# Side-chain swaps in a nanobody against a BetR domain-containing protein

Our target is a BetR domain-containing protein from Actinomycetes.

Target sequence: MSLDDRVRSAVAALLHATGETQTELAAALGVSQAQVSRRQSGTAVWSLADCDAVAAHYGIDVLDLVAGPTRASEALPPGRRRTTSRSAVVQEGGAR

Starting nanobody, numbered sequentially along the chain: EVQLVESGGGLVQAGGSLRLSCVASGIGSLSDVLAWYRQPPGNERDWVATIRSDGTYYADSVKGRFTVSRDNAKNTLYLQMNSLEPEDTATYYCWDILQRIWGQGTLVTVSS

Predicted complex (target, then binder):
């Protein structure tokens, strides 16, 4: 798995774990959604500076981001994880 | 070097309002892309709002209650926080995205 693939997959895992969309990540990073989309589709790369910005946004060490999706997801602070998707009220559904 | 200095934090009762400011000190100015983040006590830093030339963006938890703005003449970024809730208690940081500079933070405490 190339470094580009690891970073791309790590960003995908972080979007899933947080429940953020590409549009929301782009907004937080101050780039266009199209730029995020191209990086996620593999037609562009996440530069080293981009990796710093992504890591800062998610509150993880950039080394955990570049290690790939498993390490990045494990490093994600619990408070950043989506806790309330379908089971937001928890009094009805229970933990997922 | 540019340093970012937040102010306007303090203690406020639930339902109240506060306006935070972030000013660039030293030689230089705020860039065109700026954000507010917050870190609740014992929790992780979380995104609040971003302002760019094409508009403003907000986390779902603050939409309709918070407004980010800037005054270019004063080189200042603002966060107007209305209808405050205890869950908004946090240290608030400004973040200059293009310059990659964080402010020192200002504490907001919302009591019930």
């Amino acid at each position: 798995m190339s470094l580009d693939d690891r970073v791309r997959s790590a960003v995908a895992a972080l979007l899933h774990a947080t429940g953020e969309t590409q549009t929301e990540l782009a907004a937080a990073l101050g780039v266009s959604q199209a730029q995020v989309s191209r990086r996620q589709s593999g037609t562009a790369v996440w530069s080293l500076a981009d990796c710093d910005a992504v890591a800062a946004h998610y509150g993880i060490d950039v080394l955990d981001l570049v290690a790939g999706p498993t390490r990045a997801s494990e490093a994600l602070p619990p408070g950043r994880r989506r806790t309330t998707s379908r089971s937001a009220v928890v009094q009805e559904g229970g933990a997922r | 070097e540019v340093q970012l200095v937040e102010s306007g934090g303090g203690l406020v009762q639930a339902g109240g309002s506060l306006r935070l400011s972030c000013v660039a000190s030293g030689i230089g100015s705020l860039s065109d892309v700026l954000a507010w983040y917050r870190q609740p006590p014992g929790n992780e830093r979380d995104w609040v709002a971003t302002i760019r030339s094409d508009g403003t963006y907000y986390a779902d938890s603050v939409k309709g209650r918070f407004t980010v703005s800037r005054d270019n003449a004063k080189n200042t970024l603002y966060l107007q926080m209305n209808s405050l809730e205890p869950e908004d208690t946090a240290t608030y940081y400004c973040w200059d995205i293009l310059q990659r500079i964080w402010g020192q933070g200002t504490l907001v405490t919302v009591s019930s």

Every structure here is a computer model, and every effect on binding is predicted from those models rather than measured.

## R52Y

We begin in the binder's CDR2, where R52 rests against target G30 and hydrogen-bonds to the backbone of target V31. Once tyrosine is introduced, the predicted interaction weakens, so the starting design remains the running best.

The variant finds no reliable docking position. A rigid ring probably cannot follow this target loop as flexible arginine does.

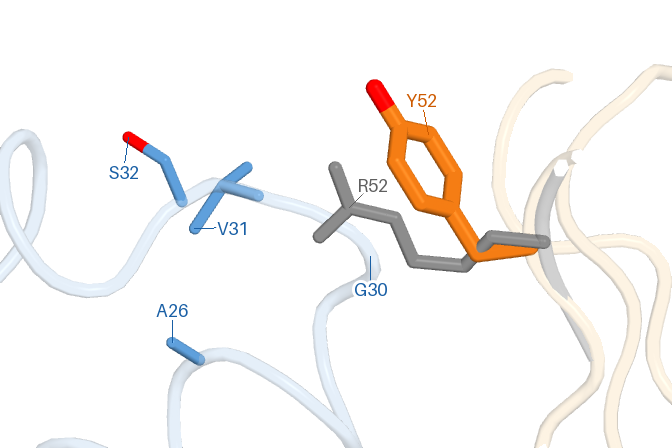
R52Y, overlaid on the earlier pose near target G30 and V31, with the old side chain gray, the new one orange and target residues blue. These views use one predicted model apiece and draw its polar contacts as dashes; the text follows the consensus of the predictions, so the two can differ.

## T50D

Nearby, binder T50 touches target A27 and hydrogen-bonds to its backbone. With aspartate in place, the binder is expected to bind worse, and we keep threonine.

Again the model cannot place the binder with confidence. Threonine's hydroxyl can donate a hydrogen bond to a backbone carbonyl, whereas a charged aspartate cannot and is costly to bury.

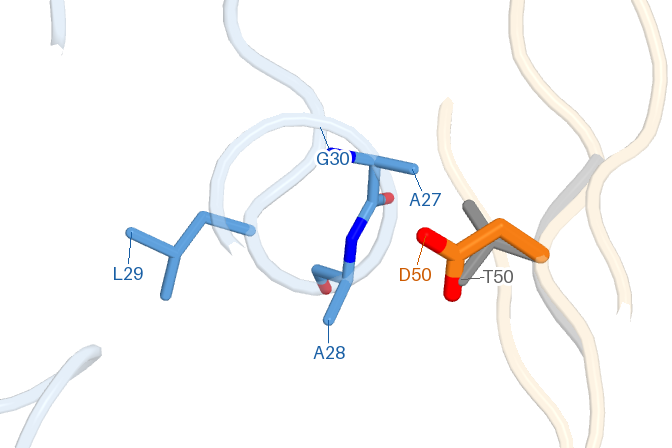
T50D, overlaid on the earlier pose beside target A27 and A28.

## V33L

In CDR1, binder V33 lies against target G30. The leucine variant is a stronger predicted hit and becomes the running best.

L33 only grazes target L29 and G30. Meanwhile, binder T50 loses its bond to target A27, and binder I97 loosens against target L29. These contacts do not explain the gain.

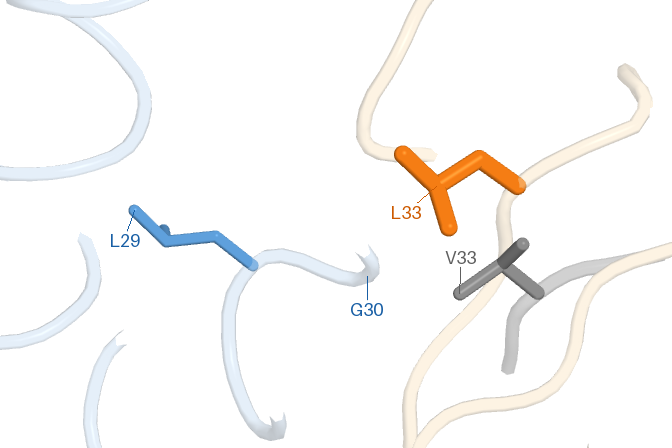
V33L beside target L29 and G30.

## L33F, Y57M, W95Y and R100S

Before these swaps, binder L33 brushes target L29 and G30, and binder Y57 sits on target A27. In CDR3, W95 covers target A53 and A56, while R100 forms a salt bridge with target D52. Once all four are introduced, modelled binding weakens, and we carry none forward.

F33 has no lasting contact, M57 still meets A27, and Y95 keeps only A56. S100 hydrogen-bonds to D52 but supplies no charge. Elsewhere, binder W47 leaves target H57. Less nonpolar cover and the missing salt bridge may both matter, but we cannot separate the swaps.

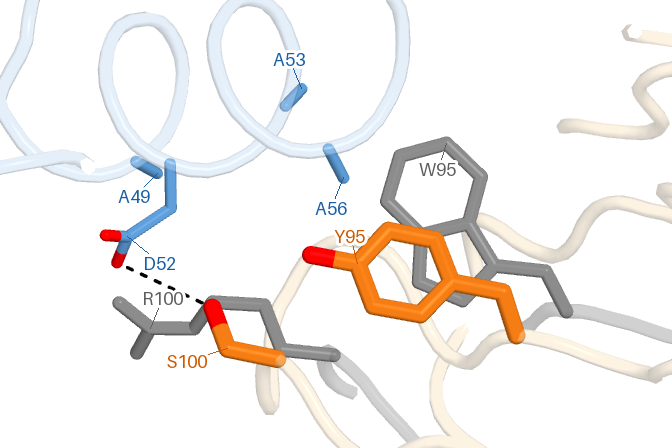
W95Y and R100S beside target A49, D52, A53 and A56.

## S53P

Binder S53, in CDR2, has no steady contact with the target. With proline here, the binder is predicted to bind far worse, so serine stays.

No convincing pose emerges. Proline restricts the backbone and removes an amide hydrogen, so it may distort the loop that presents binder R52.

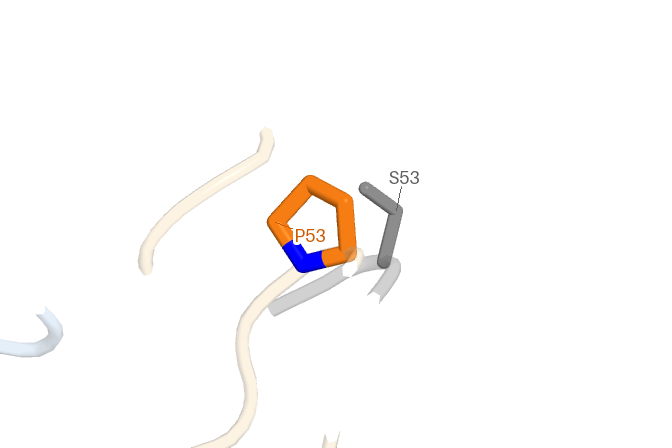
S53P, overlaid on the earlier pose, with no target residue close enough to draw.

## R52H

In the running best, binder R52 hydrogen-bonds to the backbone of target G30. The histidine variant is a weaker predicted hit, and we retain arginine.

H52 preserves that bond, and binder E44 even picks up target G79, so the contacts leave the loss unexplained. Considering tyrosine too, we might infer that arginine's reach or charge matters.

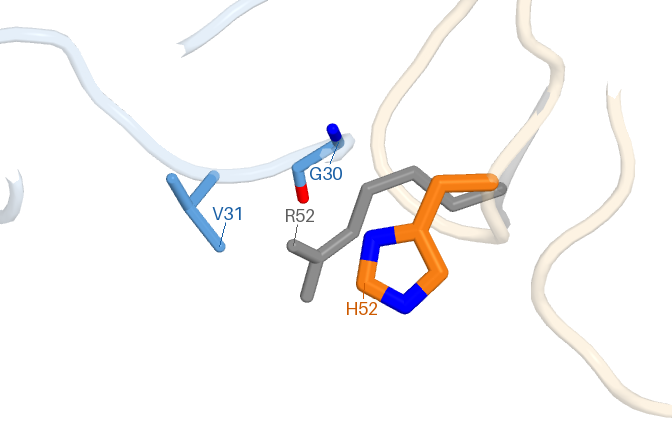
R52H beside target G30 and V31.

## L33Q

We return to binder L33 and its light touch on target L29 and G30. Once glutamine is introduced, the computed interaction weakens, and leucine stays.

Q33 makes no persistent contact, the binder shifts, and its E44 leaves target P77. A polar amide may be a poor partner for this nonpolar patch.

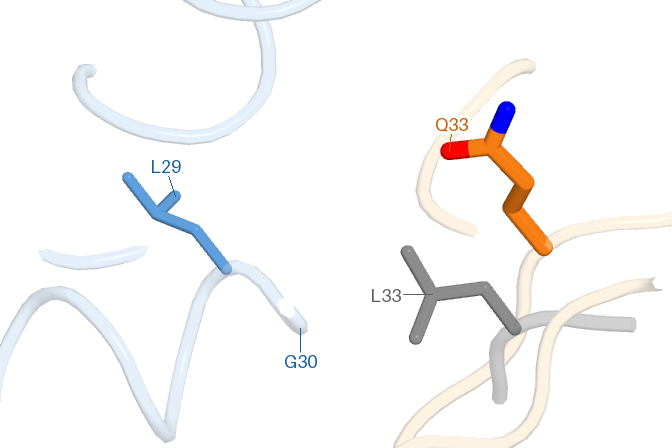
L33Q beside target L29 and G30.

## T50L

Binder T50 now hydrogen-bonds to the backbone of target A28. With leucine in place, we expect far worse binding, and the running best stands.

The docking becomes uncertain. Leucine is bulkier and has no hydroxyl. Together with aspartate, it suggests that this site needs a small, neutral hydrogen-bond donor.

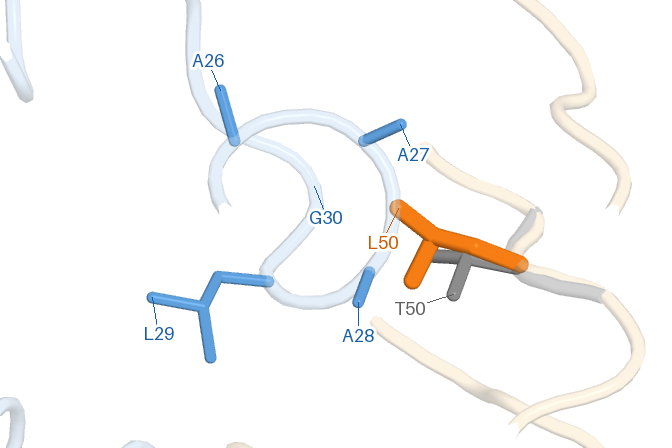
T50L, overlaid on the earlier pose beside target A27, A28 and L29.

## S31G, G55K, I97F and L98Y

Of these binder residues, only I97 in CDR3 reaches the target, skimming A28, L29 and A53. The combined variant is a stronger predicted hit, and all four swaps join the running best.

F97 settles against target L29 and A53, and binder E44 gains target G79. The other new residues make no steady contact. A broad aromatic ring plausibly fills this nonpolar site better, although the credit belongs to the set.

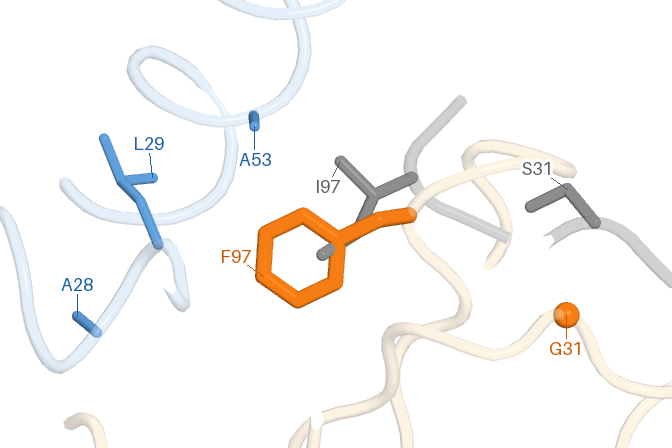
I97F and S31G, shown with target A28, L29 and A53.

## S29F, G31S, K55G and F97I

Here we swap binder S29 and reverse three recent changes. Among these positions, only F97 holds the target, at L29 and A53. Once the swaps are introduced, the predicted interaction weakens sharply, so we discard them.

I97 just brushes A53, the other three remain out of contact, and binder T50 no longer presses on target A28. This fits a role for the ring at 97, but F29 or the other reversals could also contribute.

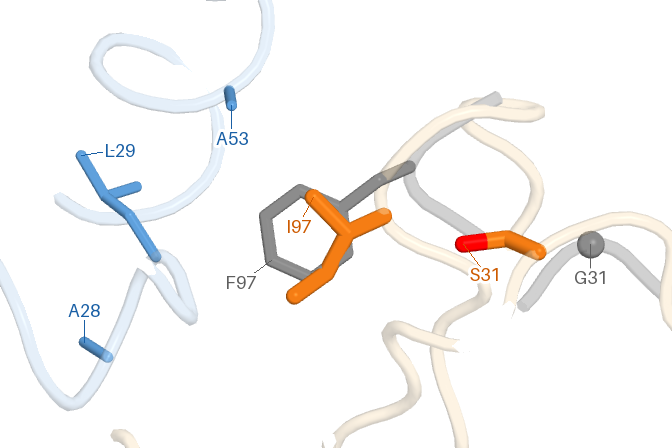
F97I and G31S, shown with target A28, L29 and A53.

## L34Q

Binder L34, in CDR1, makes no lasting contact with the target. With glutamine in place, the binder is expected to bind better, and this becomes the running best.

Q34 has no steady target contact either. It may alter how CDR1 sits, but the contacts offer no explanation.

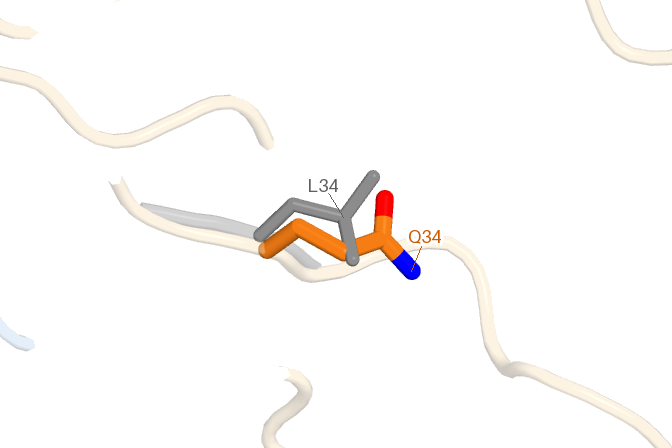
L34Q, with no target residue close enough to draw.

## L33I

Next door, binder L33 still grazes target L29 and G30. The isoleucine variant is a weaker predicted hit, so we keep leucine.

I33 brushes only L29. Like valine, it branches close to the backbone, so shape may count here as well as hydrophobicity.

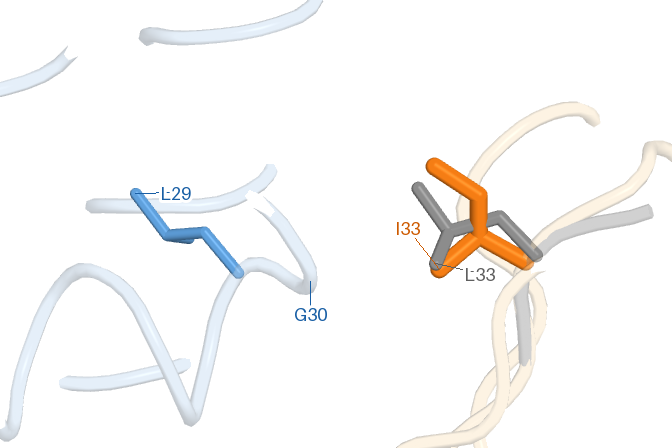
L33I beside target L29 and G30.

## F97P

Binder F97 lies against target L29 and A53. Once proline alone is introduced, modelled binding weakens greatly, and phenylalanine stays.

P97 keeps A53 but loses L29, and the binder shifts. Its R52 trades the hydrogen bond to target G30 for one to the L29 backbone and gains a salt bridge with target D50, while its R100 leaves target A49. The new bonds apparently cannot make up for the missing ring or a constrained CDR3 backbone.

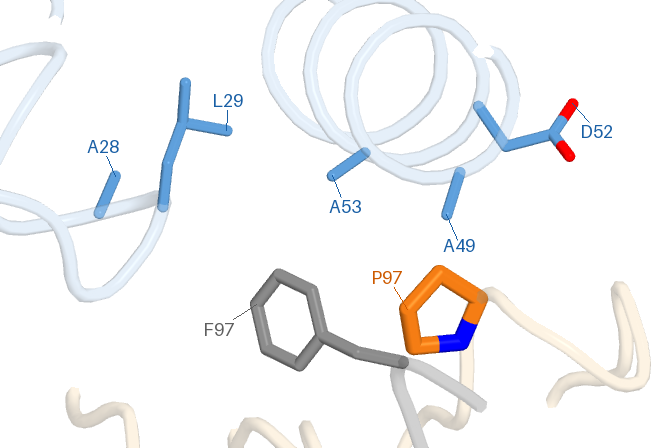
F97P beside target A28, L29, A49, D52 and A53.

## S53P, K55G, F97P and Y98R

In this group, binder F97 touches target L29 and A53, while S53, K55 and Y98 have no steady partners. With these swaps in place, the binder is predicted to bind far worse, and we adopt none.

There is no dependable pose to inspect. Each proline is already strongly unfavorable alone in the predictions, so we learn little about the other swaps.

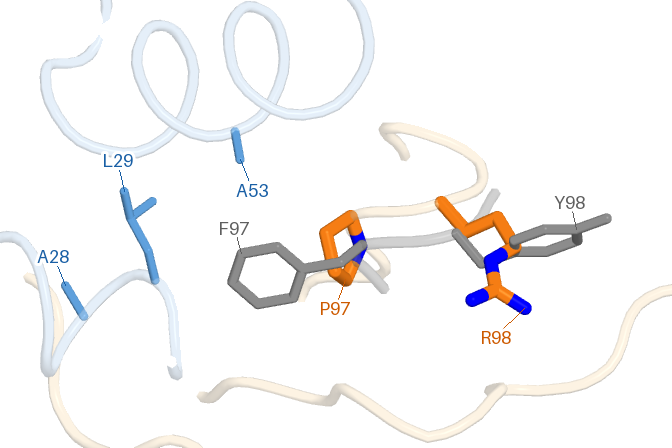
F97P and Y98R, overlaid on the earlier pose near target A28, L29 and A53.

## Y57K

In CDR2, binder Y57 now spans target A27 and G30. The lysine variant is a much weaker predicted hit, and tyrosine stays.

The model no longer settles on a pose. Alanine and glycine offer a shallow, uncharged surface, which probably suits a flat ring better than a flexible, charged chain.

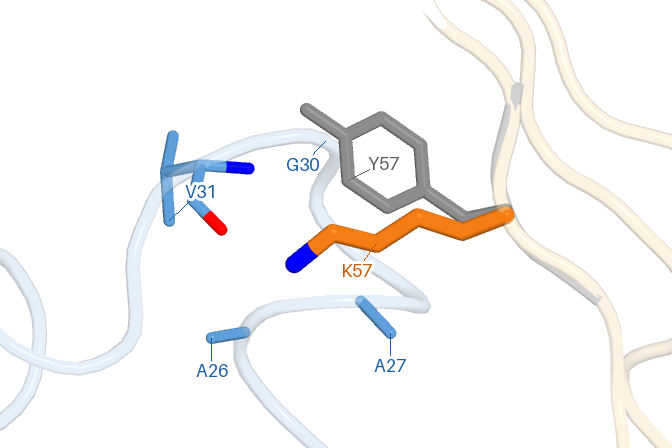
Y57K, overlaid on the earlier pose beside target A27 and G30.

## S53P, K55G, F97I and Y98L

These swaps pair proline at binder position 53 with three returns to starting residues. Again, only F97 contacts the target beforehand, at L29 and A53. Once they are introduced, the predicted interaction weakens markedly, and the running best stands.

No trustworthy pose appears. S53P alone could account for that, so the cost of the reversals is unclear.

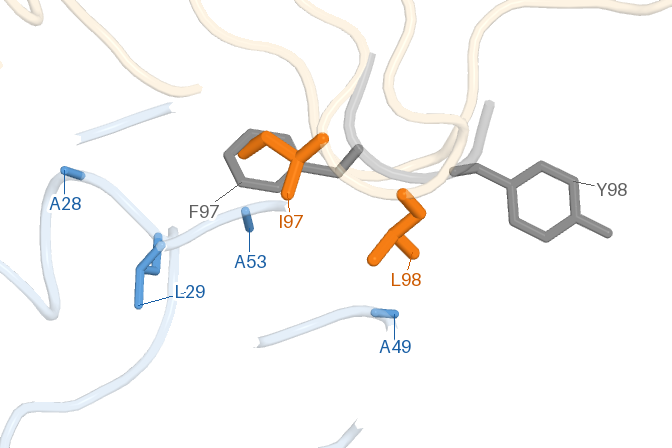
F97I and Y98L, overlaid on the earlier pose near target A28, L29, A49 and A53.

## What this target wants

The overall best carries S31G, V33L, L34Q, G55K, I97F and L98Y. It is predicted to bind far better than the start, with a confidently modelled interface.

Final sequence: EVQLVESGGGLVQAGGSLRLSCVASGIGSLGDLQAWYRQPPGNERDWVATIRSDKTYYADSVKGRFTVSRDNAKNTLYLQMNSLEPEDTATYYCWDFYQRIWGQGTLVTVSS

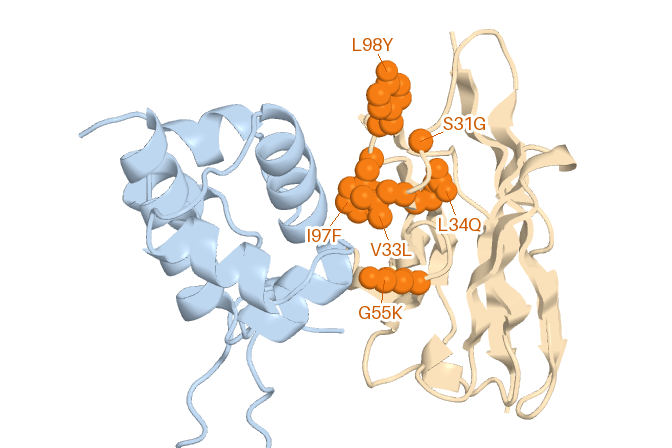
The final complex, with the target pale blue, the binder pale orange and side chains that differ from the start as orange spheres.

The predictions favor aromatic cover over the target's alanine-rich helices. Binder F97 meets target L29 and A53, binder Y57 meets target A27 and G30, and binder W95 and W102 meet target A56. In the framework, W47 covers target A27 and A28, Y37 hydrogen-bonds to target H57, and E44 lies along target P77, G79 and R80. These framework residues are never swapped, so their preferences remain untested.

For polar contacts, the predictions favor a small hydroxyl-bearing residue at binder position 50 and arginine at 52, bonding to the target backbone at A28 and G30. Binder R100 pairs with target D52, though we never test it alone. Leucine at binder position 33 and glutamine at 34 are also favored, despite little or no contact.

The models advise against proline at binder positions 53 and 97, bulk or negative charge at 50, tyrosine or histidine at 52, lysine at 57, and glutamine or isoleucine at 33.